# Walking through a minibinder design against a nuclear transport factor 2 family protein

The starting design was an 86-residue helical minibinder that laid its first helix against a nuclear transport factor 2 family protein from Stappiaceae. All structures and binding effects here were predicted from computer-generated interfaces, and none was measured.

Target sequence: MALPSVSPVFALPWRCSLHDNVKEHGNRMRNRRQILLAASMLPLVPTALCASTGPGTDLEDRSAINHLLNEYCRTLDAGLISECAALFEDAEFSIEGVATVQGRQGIMKLFSGTILYEDGTPKTKHVLTNIDISVATNRQTAVASSYLTVLQQVEDLPLQPIFSGSYADTFSKKTGSWMFASRVVSAPIFGDMSRHLTNPPK

Starting binder: SAEGLTKRQLMTRFKWMLYLIFNGLIGSGKEAVKENAKYFDKEMKEEVLKEVKEYKEETKKEEDEEAREEKLKNFDELEEIVKKAN

Modelled complex:
């Protein structure tokens, strides 16, 4: 039988499982409501829930930005380095006091030393905490701050933290879609990165 | 800025710079190296120069001649910056 990598498992079932949880919940709810409305075919007055623009609008922006934060973590943990790099197509990525890279090519070089194991992943979990998102009043720019912890479990070793740091992020809205504008990594603390990076910092 | 950083924080920044140079982010971080190196004591300089030597030895094994020569040049420049620092 084909290996998981042959059946584009990371493209279909992993995404489908994650998106199914989100899509199924949201899709089922909207689909059931649409089916019920279509079945009745009544001209319904929009509810106050649909008319809420302030909190819902702000929640939509925060949700989109939170998705970008999560996509960074998801793509790296899936070994999808080029997809992670695409998140920064028009962005600057800095390690404070160390280096600044630009765009997709910069990110590709930044993560070029990542060890990918037999399942195509680095066997890590990038975990964001202490997340604070602030959207500008014009809704065209935003900032976020967070802490990052990278956990790893490889064969014959316990689950362990291998990296910690802080993110300072900025975002801009282009053609209706939020995008990273910059990320600064600060206060890095290394654990044992020898199973995550080729020739790691000691 | 590098003012007020602990020795551990300074060494972490520098070790990241070495790793990035080794992986082809050449030309990045020279100003950061100069700024960080201002705060190195003798022991930190010795540790840094030892790690540079180790990366240079590993770099000599690279088969791509152009990449190898470019990386070694950048490590040599970095070595000089650290040696000349206060």
């Amino acid at each position: 039988m084909a290996l998981p990598s042959v059946s584009p498992v990371f493209a279909l079932p992993w995404r489908c499982s994650l998106h199914d949880n989100v899509k199924e919940h949201g899709n089922r709810m909207r689909n059931r409501r649409q089916i019920l409305l279509a079945a009745s075919m009544l001209p319904l007055v929009p509810t106050a829930l649909c008319a809420s623009t302030g909190p819902g609008t702000d929640l939509e922006d925060r949700s989109a930005i939170n998705h970008l934060l999560n996509e960074y973590c998801r793509t790296l943990d899936a070994g999808l380095i080029s997809e992670c790099a695409a998140l920064f197509e028009d962005a600057e990525f800095s390690i404070e006091g160390v280096a600044t890279v630009q765009g997709r090519q910069g990110i590709m070089k930044l993560f070029s030393g990542t060890i990918l194991y037999e399942d195509g992943t680095p066997k890590t979990k990038h975990v964001l905490t202490n997340i604070d998102i602030s959207v500008a009043t014009n809704r065209q720019t935003a900032v976020a701050s967070s802490y990052l912890t990278v956990l790893q479990q490889v064969e014959d070793l316990p689950l362990q933290p291998i990296f910690s740091g802080s993110y300072a992020d900025t975002f801009s809205k282009k053609t209706g879609s939020w995008m990273f504008a910059s990320r600064v990594v600060s206060a890095p603390i290394f654990g044992d990165m020898s199973r995550h990076l080729t020739n790691p910092p000691k | 800025s590098a003012e007020g950083l602990t020795k551990r924080q300074l060494m972490t920044r520098f070790k990241w710079m070495l790793y990035l140079i080794f992986n082809g982010l050449i030309g990045s971080g020279k100003e950061a190296v100069k700024e960080n190196a201002k705060y190195f004591d003798k022991e930190m300089k010795e540790e840094v120069l030892k790690e540079v030597k180790e990366y240079k030895e590993e770099t000599k094994k690279e088969e791509d001649e152009e990449a190898r020569e470019e990386k070694l040049k950048n490590f040599d420049e970095l070595e000089e910056i650290v040696k000349k620092a206060n």

On that helix, Trp16 lay among the target's Val98, Phe163, Phe190, Leu197 and Pro201, while Tyr19 covered target Leu197 and Asn199 through Pro201. Binder Arg13 and Met17 leaned on the strand carrying target Val98, and Leu20 met target Leu110. From the second helix, Asn36 hydrogen-bonded to the backbone of target Gly97. Each design was compared with the parent sequence, meaning the best one so far.

1. With Ser28Tyr, predicted binding stayed about where it was. The serine, in the loop after the first helix, had only grazed target Ala99 and Thr100, and the tyrosine only grazed Val98 and Ala99. The large ring apparently found nothing to settle into, and the parent sequence was kept.

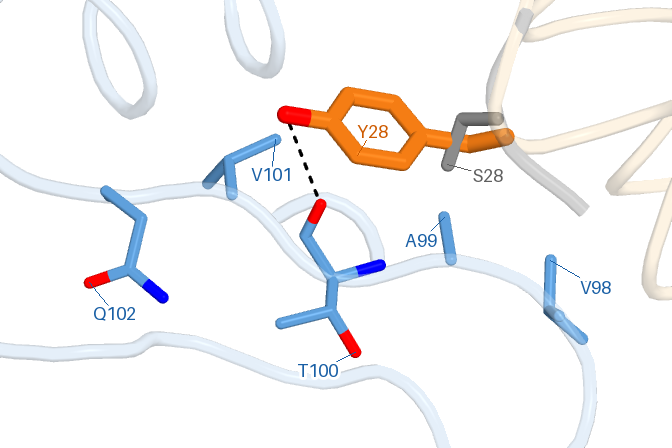
Ser28Tyr near target Val98 to Gln102, with the old side chain in gray, the new one in orange and target residues in blue. Only one of the repeated predictions is pictured each time, with dashes for its possible hydrogen bonds; the text follows the consensus of the predictions, so the two can differ.

2. The design carrying Arg13Ile, Phe22Met and Glu54Lys was predicted to bind far less well than the parent sequence. Arg13 had rested on target Gly97 and Val98, Phe22 had rested on Asn199, and Glu54, in the third helix, had formed a salt bridge with Lys202. A lysine there might repel that former partner, but no reliable binding arrangement emerged and the blame could not be divided. All three changes were dropped.

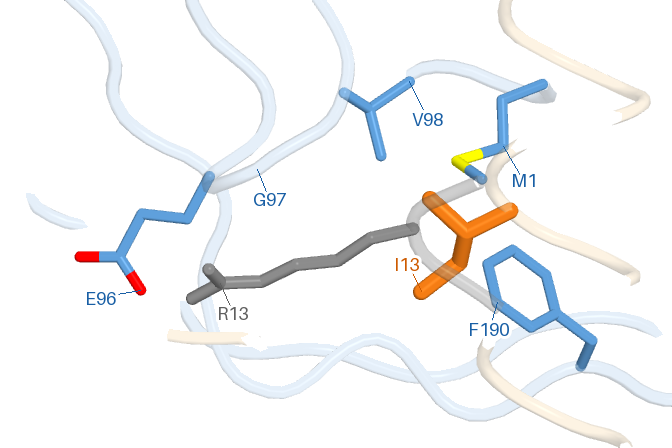
Arg13Ile, with target Met1, Glu96, Gly97, Val98 and Phe190.

3. Arg13Tyr, Lys15Ile and Gly29Arg together rendered the binder far less potent in the prediction, and were discarded. Besides replacing Arg13, they removed the lysine that hydrogen-bonded to the backbone of target Lys202 and put a long, charged side chain in the loop beside target Val98. The binder could not be placed with confidence, so no single cause could be identified.

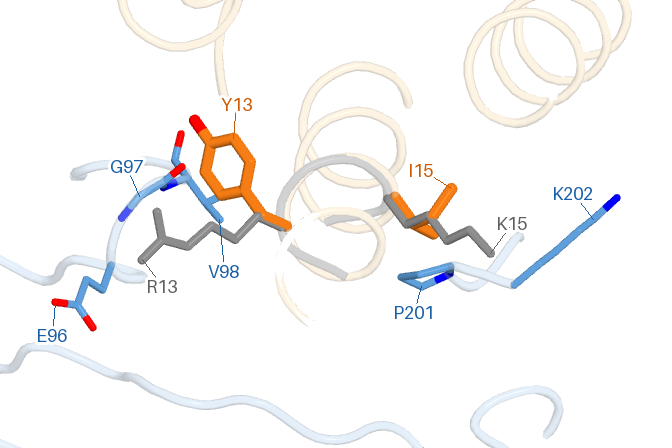
Arg13Tyr and Lys15Ile laid onto the earlier design's pose, with target Glu96 to Val98, Pro201 and Lys202.

4. The predicted effect of Tyr19Trp was weaker binding. Tryptophan kept the tyrosine's partners and added a hydrogen bond to the backbone of target Asn199, but the binder shifted. Its Trp16 left target Val98 and picked up Met193, Thr12 left Pro188, and Lys15 lost its bond to Lys202. The larger ring probably fitted only at its neighbors' expense, so the tyrosine stayed.

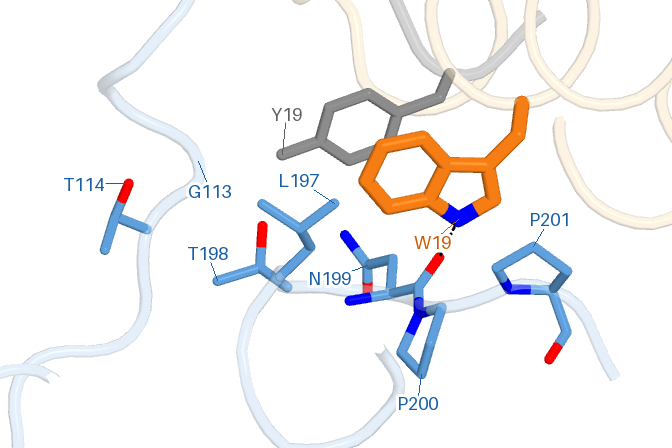
Tyr19Trp, with target Gly113, Thr114 and Leu197 to Pro201.

5. The substitutions Lys15Asn, Met17Trp and Asn23Tyr sharply reduced predicted affinity and were set aside. Lys15 had held target Lys202, Met17 had lain against Val98, and Asn23 had brushed Lys109, Ser112, Gly113 and Thr198. Two new aromatic rings may have crowded the helix's binding face, though without a dependable pose this remained a guess.

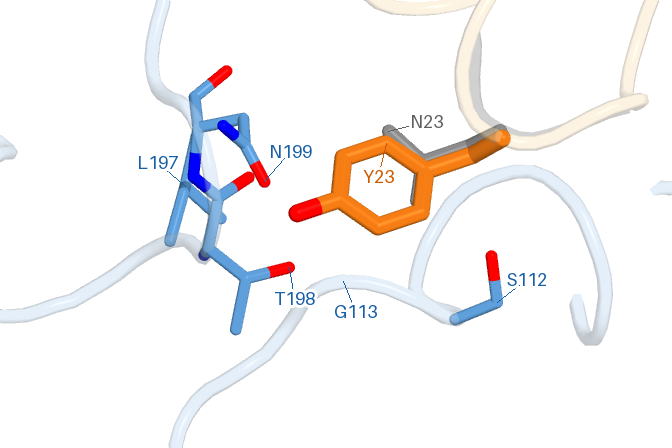
Asn23Tyr laid onto the earlier design's pose, with target Ser112, Gly113 and Leu197 to Asn199.

6. For Met44Gln, the model expected binding to hold. Neither side chain, in the third helix, made lasting contact with the target. Elsewhere, binder Trp16 traded target Phe163 for Met193, and Thr12 and Ala32 slipped off Pro188 and Gly97, with no clear net effect. The parent sequence remained.

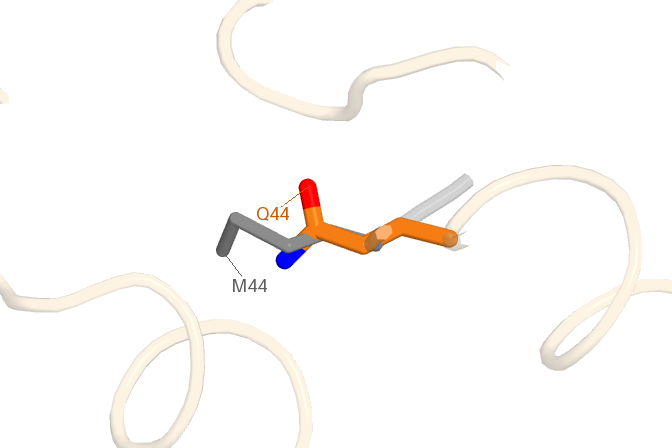
Close-up of Met44Gln, with no target residue near enough to draw.

7. When it came to Lys15Leu, Trp16Phe and Tyr19Leu, predicted binding got far worse. These changes shrank both aromatic side chains covering target Leu197 and Pro201 and removed the amino group that bonded to Lys202. Lost hydrophobic coverage was a plausible cause, but the changes came together and gave no trustworthy pose. None was kept.

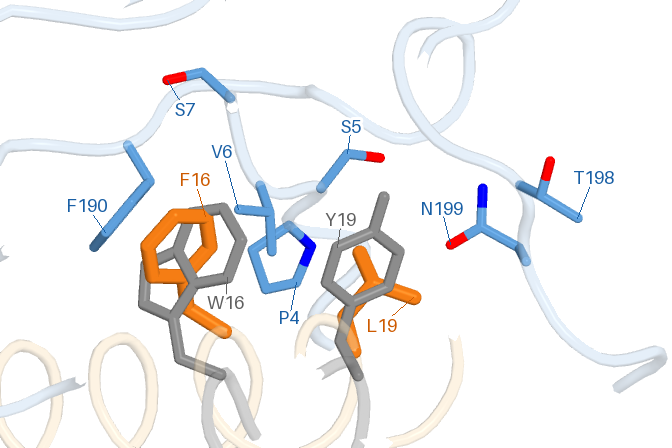
Trp16Phe and Tyr19Leu, with target Pro4 to Ser7, Phe190, Thr198 and Asn199.

8. The binder carrying Phe22Ser roughly matched the parent sequence in predicted binding. Phenylalanine had pressed against target Asn199, which serine hardly reached. The salt bridge from binder Glu54 to target Lys202 also disappeared, suggesting that neither contact was essential. With nothing gained, Phe22 was retained.

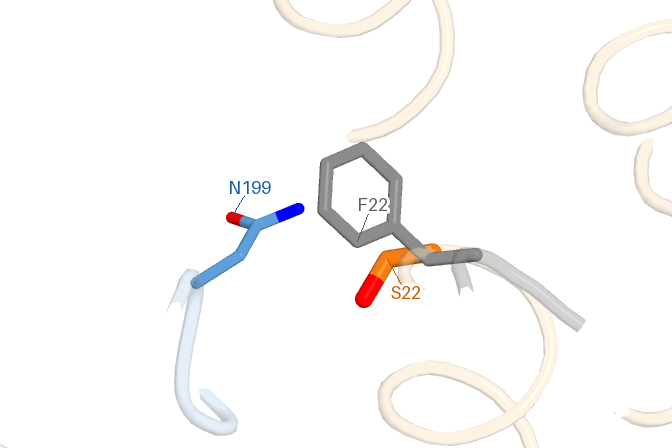
Phe22Ser beside target Asn199.

9. Arg13Glu left the binder far less potent by prediction and was rejected. Arginine had lain along target Gly97 and Val98, whereas the glutamate design had no convincing placement. Here a single change was enough, so the loss of Arg13 might also have contributed in designs 2 and 3. A long, positive side chain probably suited this spot near target Glu96, although no salt bridge was seen.

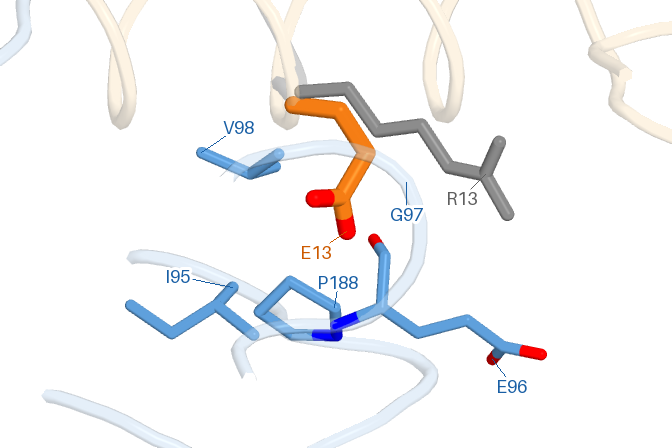
Arg13Glu laid onto the earlier design's pose, with target Ile95 to Val98 and Pro188.

10. The computed effect of Ala85Ser was stronger binding, and this design became the parent sequence. Position 85, near the binder's C-terminus, had no stable target contact before or after. Elsewhere, binder Asn23 gained a hydrogen bond to target Asn199, Ile26 met Ala99 and Tyr55 met Lys202, while Leu25, Ala32 and Tyr55 gave up other contacts. The contacts did not explain how so remote a change helped.

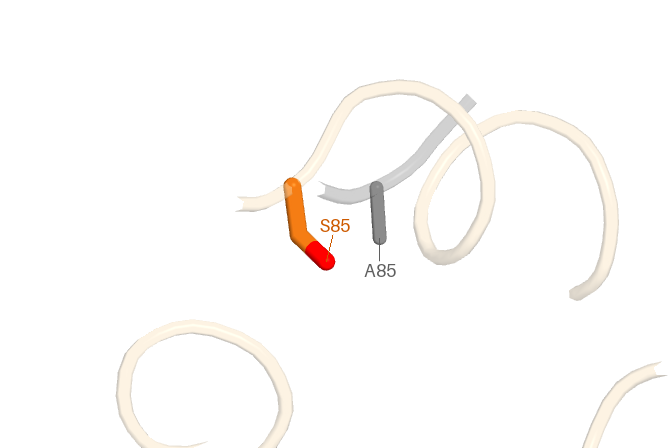
Close-up of Ala85Ser, with no target residue near enough to draw.

11. The Gly29Asn substitution enhanced predicted affinity and was carried forward. Glycine had made no persistent contact in the parent sequence, and asparagine lightly touched target Val98 and Ala99, while binder Ala32 lost Val98. A small amide can suit the edge of a strand, where backbone groups are available for hydrogen bonding, but these faint contacts did not establish the reason for the gain.

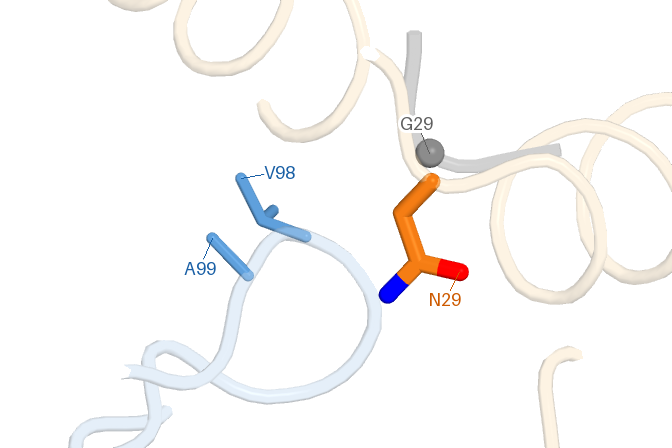
Gly29Asn beside target Val98 and Ala99.

12. For Lys15Gln, Leu25Gly and Ile26Val, the model expected binding to rise, and all three entered the parent sequence. Gln15 settled against target Lys202, which the lysine had by then only skimmed. Gly25 gave up the leucine's marginal contacts, and position 26 moved from target Ala99 to Val101 and Lys109. Binder Leu20 regained target Leu110, and Asn23 exchanged its bonds to Asn199 for a backbone hydrogen bond to Ser112 and contact with Gly113. A slimmer, more flexible loop may have seated better, but no change could be credited alone.

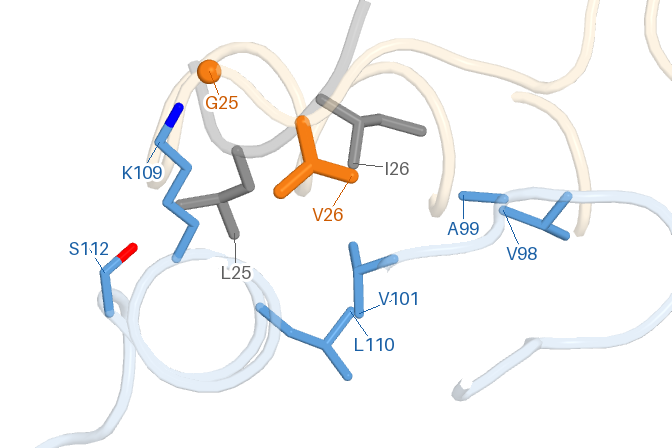
Ile26Val and Leu25Gly, with target Val98, Ala99, Val101, Lys109, Leu110 and Ser112.

13. With Leu20Trp, Gly27Phe and Glu70Gln, predicted binding got far worse. Trp20 kept target Leu110, bonded to its backbone and reached Ile95 and Val98. However, Phe27 lost the glycine's light touch on Ala99, and Gln70, in the fourth helix, lost the glutamate's salt bridge to target Lys109. Binder Asn29 also lost a backbone hydrogen bond that it had by then formed with target Val98. Added bulk, lost charge or both may have been responsible, and the parent sequence stood.

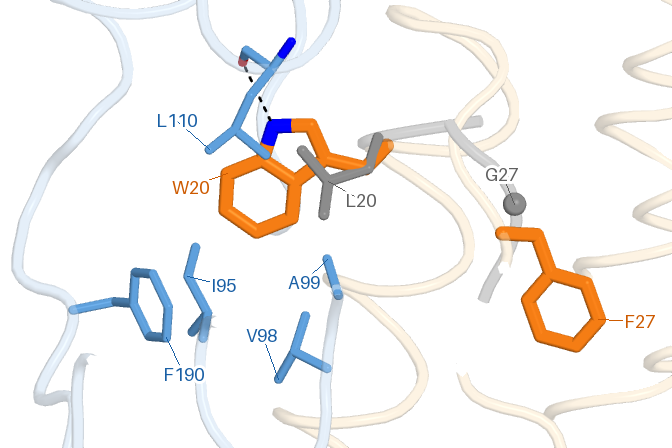
Leu20Trp and Gly27Phe, with target Ile95, Val98, Ala99, Leu110 and Phe190.

14. The design carrying Asn36Ala underperformed the parent sequence in predicted binding. A methyl group could not replace the amide's hydrogen bond to the backbone of target Gly97. Binder Asn29 also came away from target Val98 and Ala99, and Trp16 from Pro201, suggesting that this bond helped hold the wider interface in position. Asn36 was kept.

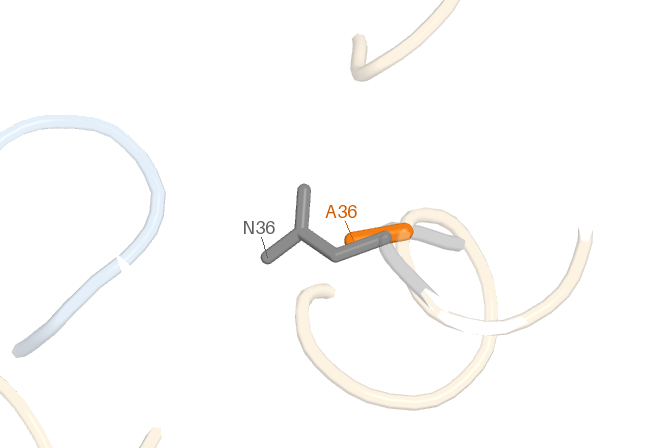
Asn36Ala, with the old binder laid onto the new pose and no target residue near enough to draw.

15. Asn23Ser left the binder about equally potent in the prediction. Serine preserved the backbone hydrogen bond to target Ser112 but lost the asparagine's contact with Gly113 and its hydrogen bonds to Thr198. The backbone therefore seemed to matter more here than the amide, and the parent sequence was unchanged.

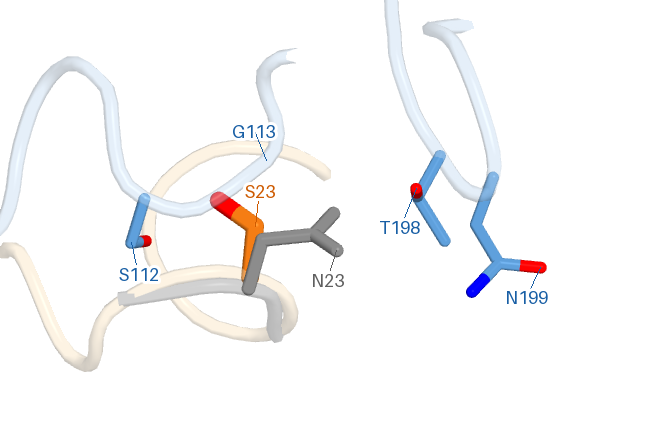
Asn23Ser, with target Ser112, Gly113, Thr198 and Asn199.

The best design overall was design 12, which carried Lys15Gln, Leu25Gly, Ile26Val, Gly29Asn and Ala85Ser. It was predicted to bind far better than the starting design, with a confidently modelled interface in which binder Asn29 hydrogen-bonded to target Val98 and Thr100.

Final binder: SAEGLTKRQLMTRFQWMLYLIFNGGVGSNKEAVKENAKYFDKEMKEEVLKEVKEYKEETKKEEDEEAREEKLKNFDELEEIVKKSN

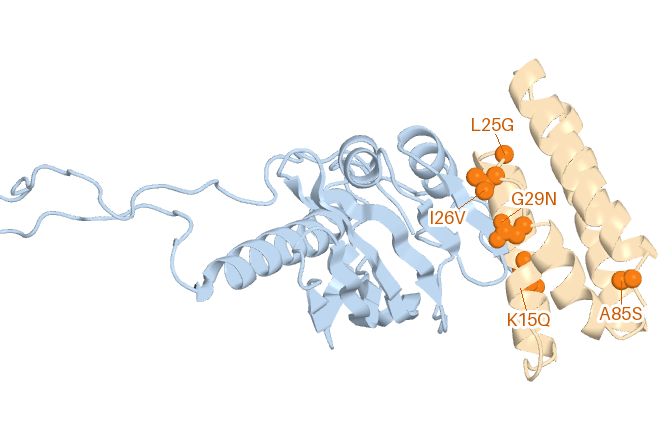
The whole final complex, with the target in pale blue, the binder in pale orange and side chains that differ from the start as orange spheres.

For this target, the predictions favored a helix presenting Arg13 to target Gly97 and Val98, with aromatic Trp16 and Tyr19 over target Leu197 and Pro201. Flexible hydrophobic side chains, Met17 and Leu20, accompanied them against target Val98 and Leu110. Small amides were favored along the target's Gly97 to Thr100 stretch, at binder positions 29 and 36. The best design also had Gln15 against target Lys202, a slim Gly25 and Val26 loop, and acidic Glu70 paired with target Lys109, though none of these was tested alone. Binder positions 22, 23, 28 and 44 tolerated the single changes tried.

The predictions argued against making position 13 acidic, enlarging Tyr19 or removing the amide at 36. Less certainly, because the changes came in groups, they discouraged shrinking the central aromatic pair or adding large rings at 17, 20, 23 and 27. Extra contacts at one residue did not pay when the surrounding interface loosened.